User: My starting design is a 64-residue minibinder against a resolvase N-terminal domain protein.

Target: MWYNHFEVKIMTMYSIGEFGKQIGVTPQTLRNWDKRGELKPAHVSQGGTRYYSEEQRNQFLGIAGRKKPKRITIGYCRVSSNKQKDDLERQIENVKTYMIARGYQFDIIQDIGSGINYNKKGLSQLIDKITNGEIDKVVILYKDRLIRFGYELIEKLCNKYGTEIEIIDNTEKTEEQELVEDLIQIVTVFSCRLQGKRANKAKKMIKELMEDDTSQESKVAPD

Binder: MTEEEYYDIFLVSDNEEIQLRGFIYFLKFLKERYEKGPQTPATIEVIRLSAIFIKAFEKELAAL

The two are predicted to dock like this:
Amino acid sequence: MWYNHFEVKIMTMYSIGEFGKQIGVTPQTLRNWDKRGELKPAHVSQGGTRYYSEEQRNQFLGIAGRKKPKRITIGYCRVSSNKQKDDLERQIENVKTYMIARGYQFDIIQDIGSGINYNKKGLSQLIDKITNGEIDKVVILYKDRLIRFGYELIEKLCNKYGTEIEIIDNTEKTEEQELVEDLIQIVTVFSCRLQGKRANKAKKMIKELMEDDTSQESKVAPD
Amino acid sequence: MTEEEYYDIFLVSDNEEIQLRGFIYFLKFLKERYEKGPQTPATIEVIRLSAIFIKAFEKELAAL
């Protein structure tokens, strides 16, 4: 049981019942305030469930100054190609619903694609937020939503920075057909984190290796 | 510092030497892991590319 994580999640979203307990009012009072426009929920799910933020709690209670840095949960969602956009949308809705039901304050980072440009935005952004201490928890639908080799790196970072990884469905499927693409993606993410001139050299090297693979097949073993 | 110590901090450091040494260690670990495991066309290619990337990043490290 994650009692400490629930206590840290006091800075996240509250259901109407949880929020009412926090500020000493009934859920009916909160529904009336919503109807009158006196206090609107921070989020309403597609099913109509009302959720309130830690910020709304603090404002209502008159708690001056936040002593603890604001930390959020990141839902990370990824698919391999644009042909999988519908799968990505379903993944995002599943991860959102999971995080809302647990009262997390969250944002979504998503990645689409394969090839050299694949993971520059999402995975690199996730790494930056973890190392800056901005993230309490990373939620992913399946373990392989982080690139296989990227999971090992992200797990190590998370342990050092006090970020928890939460996997909704622990069913793992290993596909060796994506191993080479995963290696290139990790090298690309690392290259983008180097200083400019070295990042450009690494990008050029990756581009040359991809072109050689497509145009010349009969290469000898390395070394 | 040991290679393992570089690996522990390379993603949070803004020092290029630490960054390169830590990532080279990661690539070497990955290459060795797949060398000891079952060989498939995919793992053979991962081993080959890892060796190429290691050499390239070692050249960058030497140029600092």

How does it sit?

Expert: Every complex here is modelled, so both structures and binding outcomes are predictions rather than measurements. The binder's three helices cover a largely helical, hydrophobic surface. Helix 1 lies against target L153 and L157, helix 2 runs from target L194 and F190 to F149, and helix 3 covers target L179, L183, V187 and M205. Salt bridges to target E152, K156, R198, K201 and D213 border this patch.

User: Take L11W/V46A/E60M. Binder L11 touches target L153, L157 and R193, V46 touches target L179 and V180, and E60 pairs with target R198 and K201. Any predicted binding penalty?

Expert: None; it's a predicted bonus, and this becomes the best design so far. W11 keeps leucine's contacts and adds target I127, I186, V189 and F190. A46 retains L179, while M60 trades the salt bridges for contact with target K201 and A202. Tryptophan's broad ring plausibly fills more of the hydrophobic site, though the edits share the credit.

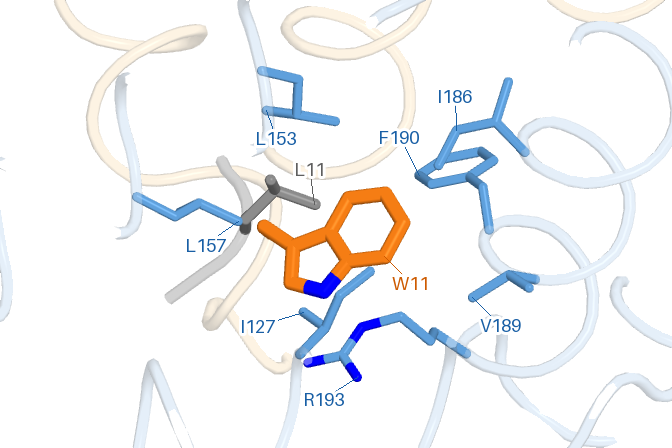
L11W beside target I127, L153, L157, F190 and R193, with the old side chain gray, the new one orange and target residues blue. In every panel, a dashed line is a polar contact in that particular model; the text counts only contacts that most of the models share.

User: Binder E16, in helix 2, forms a salt bridge with target R198 and a hydrogen bond to the target's Q195 backbone. Tighter or looser after E16I?

Expert: Looser in the prediction, so E16 stays. Isoleucine still touches R198 but can form neither polar link, which probably explains the loss. Binder L20 also leaves target L194.

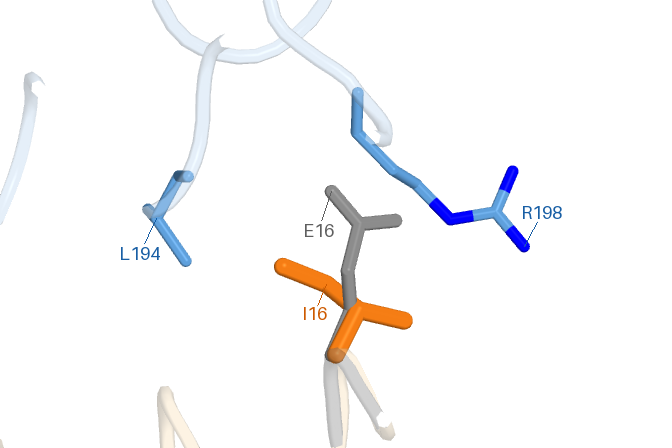
E16I near target L194 and R198, with the old binder laid onto the new pose.

User: Binder F26 rests against target F149, G150, L153 and I186, and R33 pairs with target E152. Binder Y34 touches target F149 and L179, and E45 meets target V180 near the like-charged D213. Does F26L/R33Y/Y34I/E45I sacrifice binding strength?

Expert: Yes, a great deal of predicted strength, and the edits are dropped. The variant cannot be placed reliably, so its contacts are unknown. Removing both rings beside F149 along with a salt bridge may be responsible, but no single edit can be blamed.

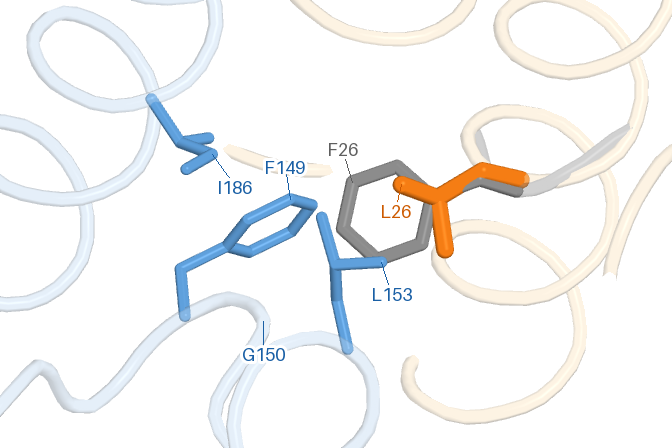
F26L laid onto the earlier design's pose, beside target F149, G150, L153 and I186.

User: Binder L30, in helix 2, leans on target F149. Does L30M weaken or strengthen the grip?

Expert: It strengthens the modelled grip and is carried forward. M30 keeps F149 and also reaches target E152, perhaps because its longer, unbranched chain follows the surface more closely.

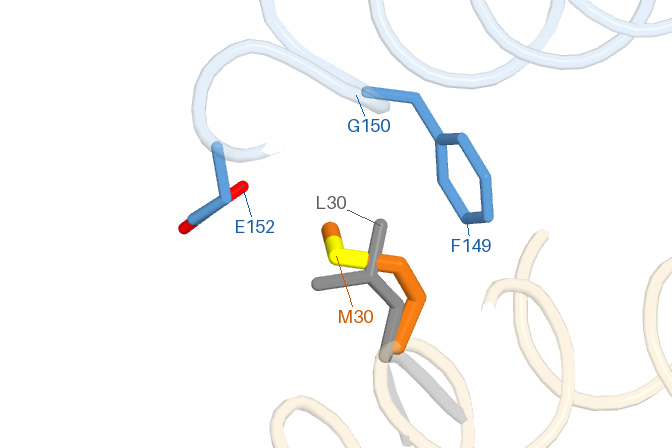
L30M beside target F149, G150 and E152, with the old binder overlaid on the new pose.

User: In helix 3, binder F53 sits against target L183, V187 and I206. Any penalty from F53R?

Expert: Yes, a large predicted penalty, so F53 stays. Arginine holds only V187. It probably loses the ring's close fit while bringing a charge into hydrophobic surroundings.

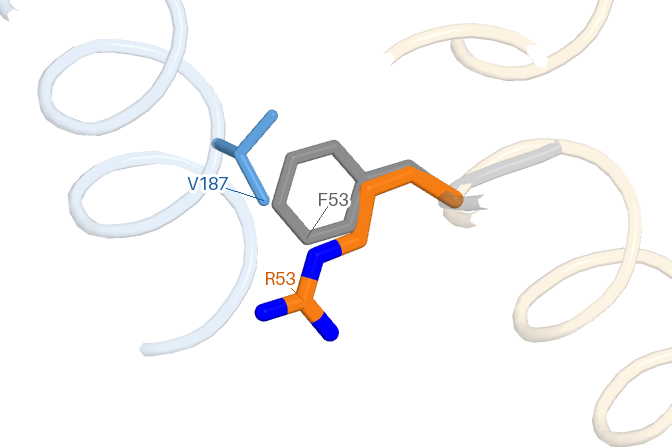
F53R beside target V187, with the old binder overlaid on the new pose.

User: Binder N15 lies in a loop and makes no consistent contact with the target. Tighter or looser after N15D?

Expert: Neither, really, as computed, and the edit is not kept. D15 also finds no lasting partner, so its charge presumably has little to act on.

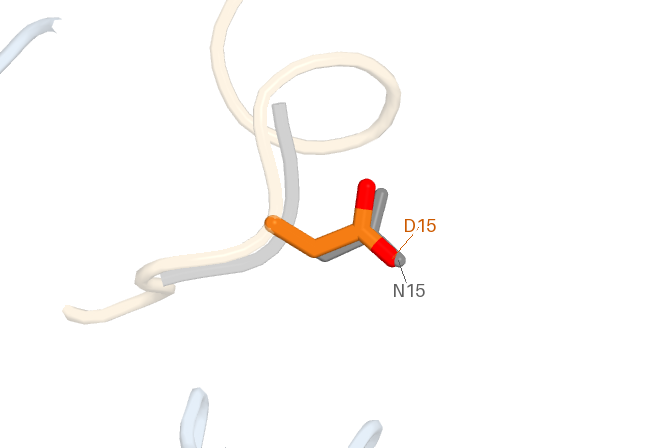
N15D with the old binder overlaid on the new pose and no target residue near enough to draw.

User: Binder Q19 touches target F190 and L194, F23 touches target V187 and F190, and A46 touches target L179. Does Q19L/F23I/A46N sacrifice strength?

Expert: Yes, predicted strength falls sharply, and the best design so far stands. L19 adds target R193, and N46 meets target F149, L183 and the L179 backbone. But I23 loses V187, and binder W11 no longer nestles against F190 and R193. The new contacts seem not to compensate for a disturbed hydrophobic centre.

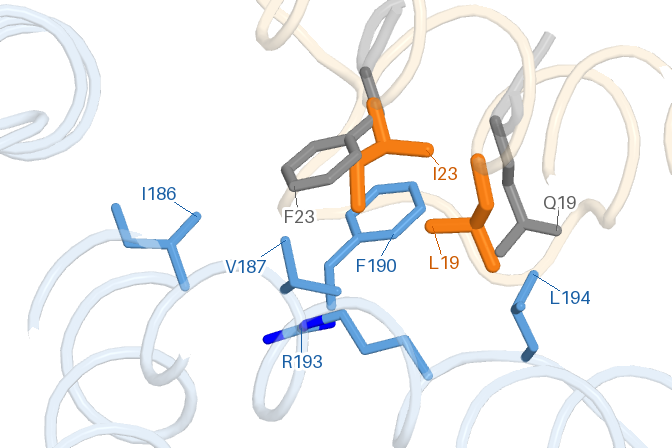
Q19L and F23I among target I186, V187, F190, R193 and L194.

User: Binder Y7 touches target L153 and K156, and W11 fills its hydrophobic site. Binder F29 grazes target E152, while M30 meets both E152 and target F149. Does Y7F/W11I/F29K/M30D weaken or strengthen the grip?

Expert: It greatly weakens the predicted grip and is discarded. The binder shifts, F7 retains only K156, and I11 reaches only target L153 and L157. K29 still just brushes E152, D30 puts a like charge near it, and binder R33 loses its salt bridge. Lost bulk and charge repulsion may both contribute.

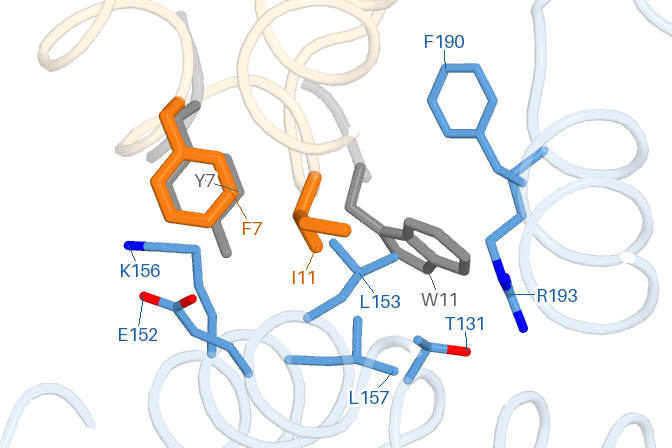
W11I and Y7F near target L153, K156, L157, F190 and R193.

User: Binder A56, in helix 3, touches target M205. Any penalty from A56G?

Expert: None predicted, and no bonus either, so the best design so far is unchanged. Glycine nearly loses M205, but binder F57 gains target A202 and M205, and binder L49 gains target L209. These neighbours may make up for the missing methyl group.

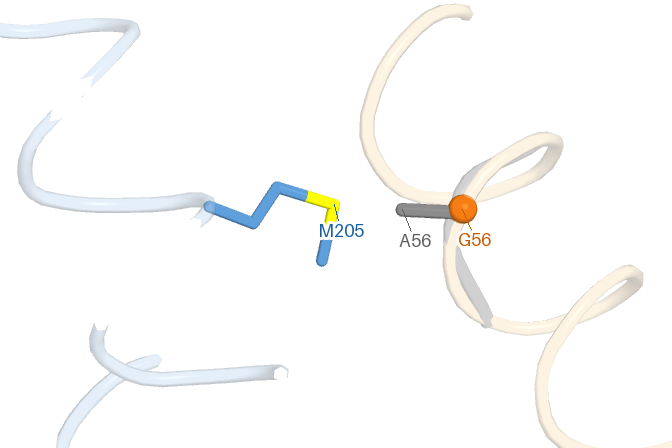
A56G beside target M205, with the old binder overlaid on the new pose.

User: Binder N15 and I18 have no lasting target contacts, R33 pairs with target E152, and A56 touches target M205. Tighter or looser after N15D/I18V/R33K/A56G?

Expert: Tighter, by prediction, making this the best design so far. D15 and V18 remain without partners, K33 keeps the salt bridge, and G56 only skims M205. Binder F29, T40 and F57 settle against target E152, E176 and A202, respectively. N15D and A56G each change little alone, and the contacts don't reveal which edit or combination helps.

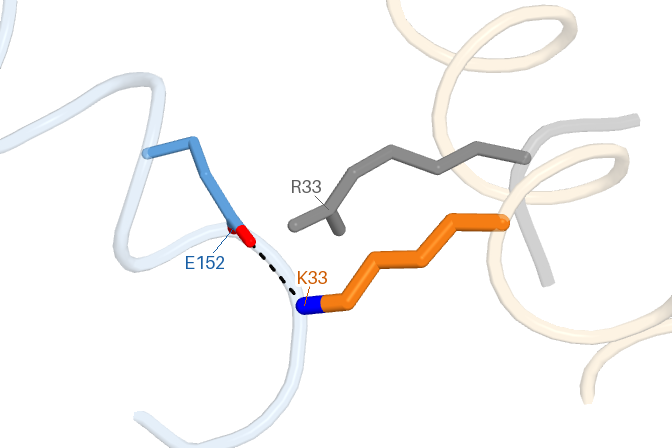
R33K beside target E152.

User: Binder Y34, in helix 2, lies against target F149 and L179. Does Y34K sacrifice strength?

Expert: Yes, modelled strength drops, so Y34 stays. Lysine keeps L179 but loses F149, as does binder L27. An aromatic ring probably covers that phenylalanine better than a slender, charged chain.

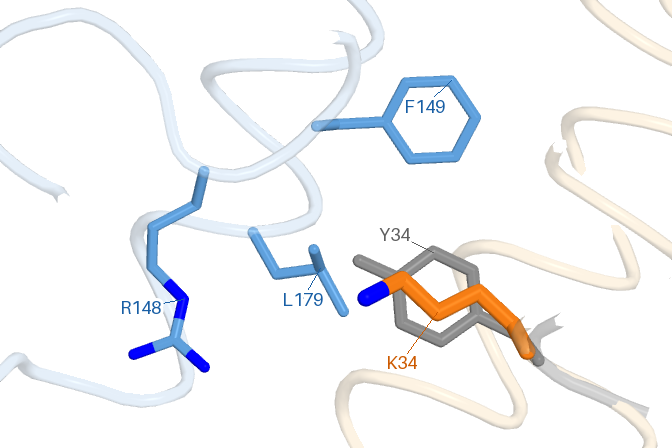
Y34K beside target R148, F149 and L179.

User: In helix 1, binder D8 forms a salt bridge with target K156 and a backbone hydrogen bond to target K160. Does D8T weaken or strengthen the grip?

Expert: It weakens the computed grip severely, so D8 stays. Threonine keeps the backbone bond but loses the salt bridge, and binder Q19 loses its hydrogen bond to the target's R193 backbone. A negative charge appears valuable beside these lysines.

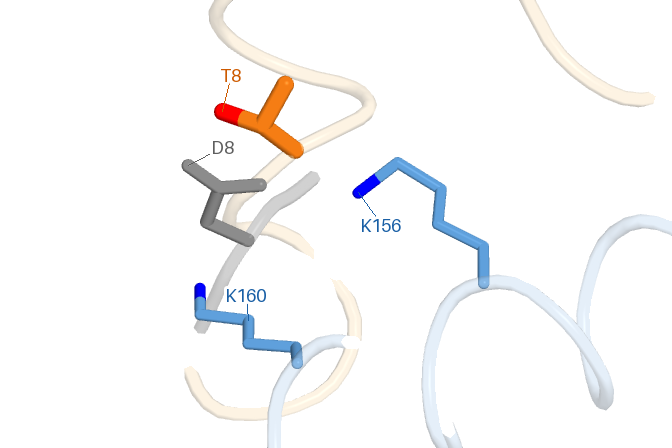
D8T beside target K156 and K160.

User: Binder D8 pairs with target K156, F23 touches target V187 and F190, and M30 touches target F149 and E152. Binder F53 now contacts target L183, I184, V187, M205, I206 and L209. Any penalty from D8N/F23L/M30F/F53V?

Expert: Yes, a heavy predicted one, and none of the edits is kept. In a shifted pose, N8 has no stable contact, L23 holds only F190, F30 only F149, and V53 only L209. The lost charge and smaller side chain at 53 are plausible causes, given D8T and F53R, but this design cannot separate the edits.

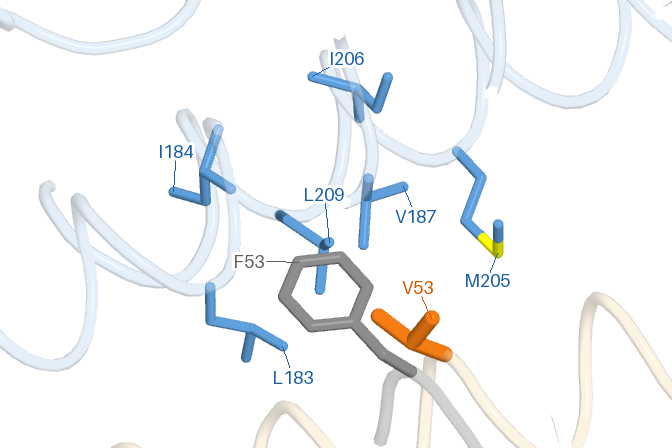
F53V among target L183, I184, V187, M205, I206 and L209.

User: Binder W11 spans the site from target I127 to R193, and Q19 meets target F190, R193 and L194. Binder F53 fills the patch around target V187, and M60 touches target K201 and A202. Tighter or looser after W11L/Q19K/F53Y/M60Q?

Expert: Far looser in the model, so the best design so far stands. The binder moves, L11 loses target I127, V189 and R193, and Y53 keeps only target L183 and V187. K19 leaves F190 and bonds to the L194 backbone, while Q60 bonds to target Q195. The new hydrogen bonds apparently cannot replace the lost hydrophobic contact.

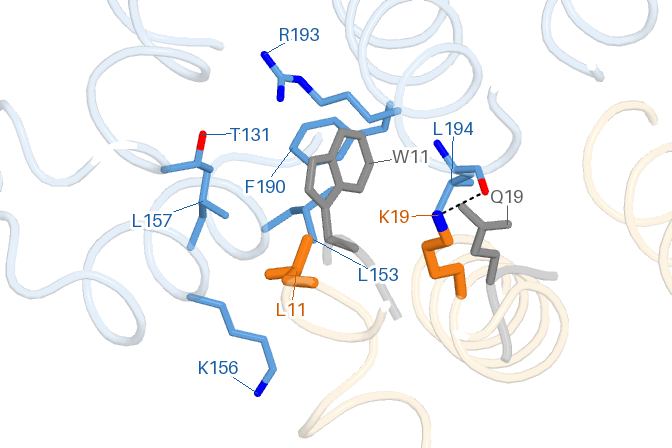
W11L and Q19K near target L153, K156, L157, F190, R193 and L194.

User: Binder W11 touches target I127, L153, L157, V189, F190 and R193. Does W11Y sacrifice strength?

Expert: Yes, predicted strength is lost, and W11 stays. The pose changes, with tyrosine gaining target T131 but losing L153 and F190. Binder Q19 also loses its bond to R193. This suggests that the site favors tryptophan's larger double ring, beyond simple aromatic character.

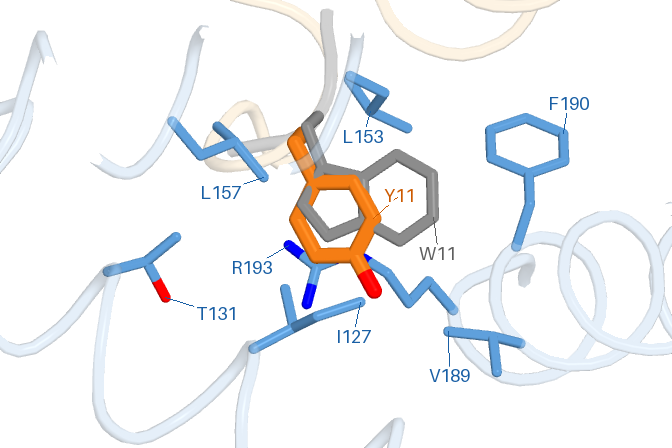
W11Y among target I127, T131, L153, L157, V189, F190 and R193.

User: Which design is best overall?

Expert: The one carrying L11W/N15D/I18V/L30M/R33K/V46A/A56G/E60M. It is predicted to bind far better than the start, with a confidently modelled interface.

Sequence: MTEEEYYDIFWVSDDEEVQLRGFIYFLKFMKEKYEKGPQTPATIEAIRLSAIFIKGFEKMLAAL

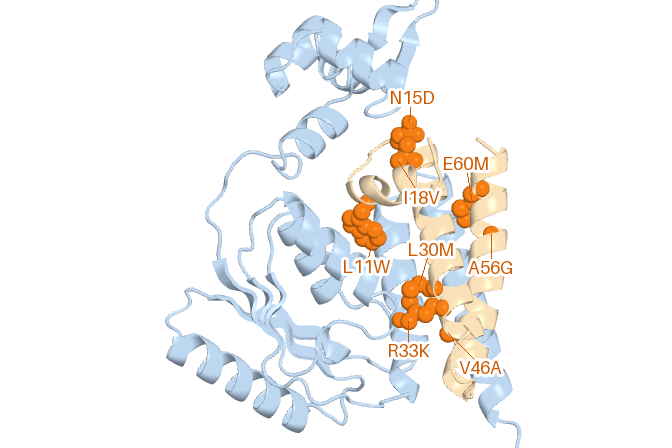
The whole final complex, with the target pale blue, the binder pale orange and side chains that differ from the start as orange spheres.

User: What does this target want from a binder?

Expert: The predictions favor large aromatics on its hydrophobic patches: binder W11 between target L153 and F190, F53 around target V187 and I206, and Y34 against target F149. Flexible M30 suits the edge beside F149. Binder F23, F26 and F57 also line the interface, though no single edit tests them.

Among polar contacts, the predictions favor acidic binder D8 and E16 facing target K156 and R198. Either lysine or arginine at binder position 33 pairs with target E152, and binder positions 15 and 56 tolerate the small edits tried.

They argue against shrinking W11, putting a positive charge in place of Y34 or F53, and removing the acids at 8 or 16. An acid facing target E152 is also suspect, though that evidence comes only from combined edits.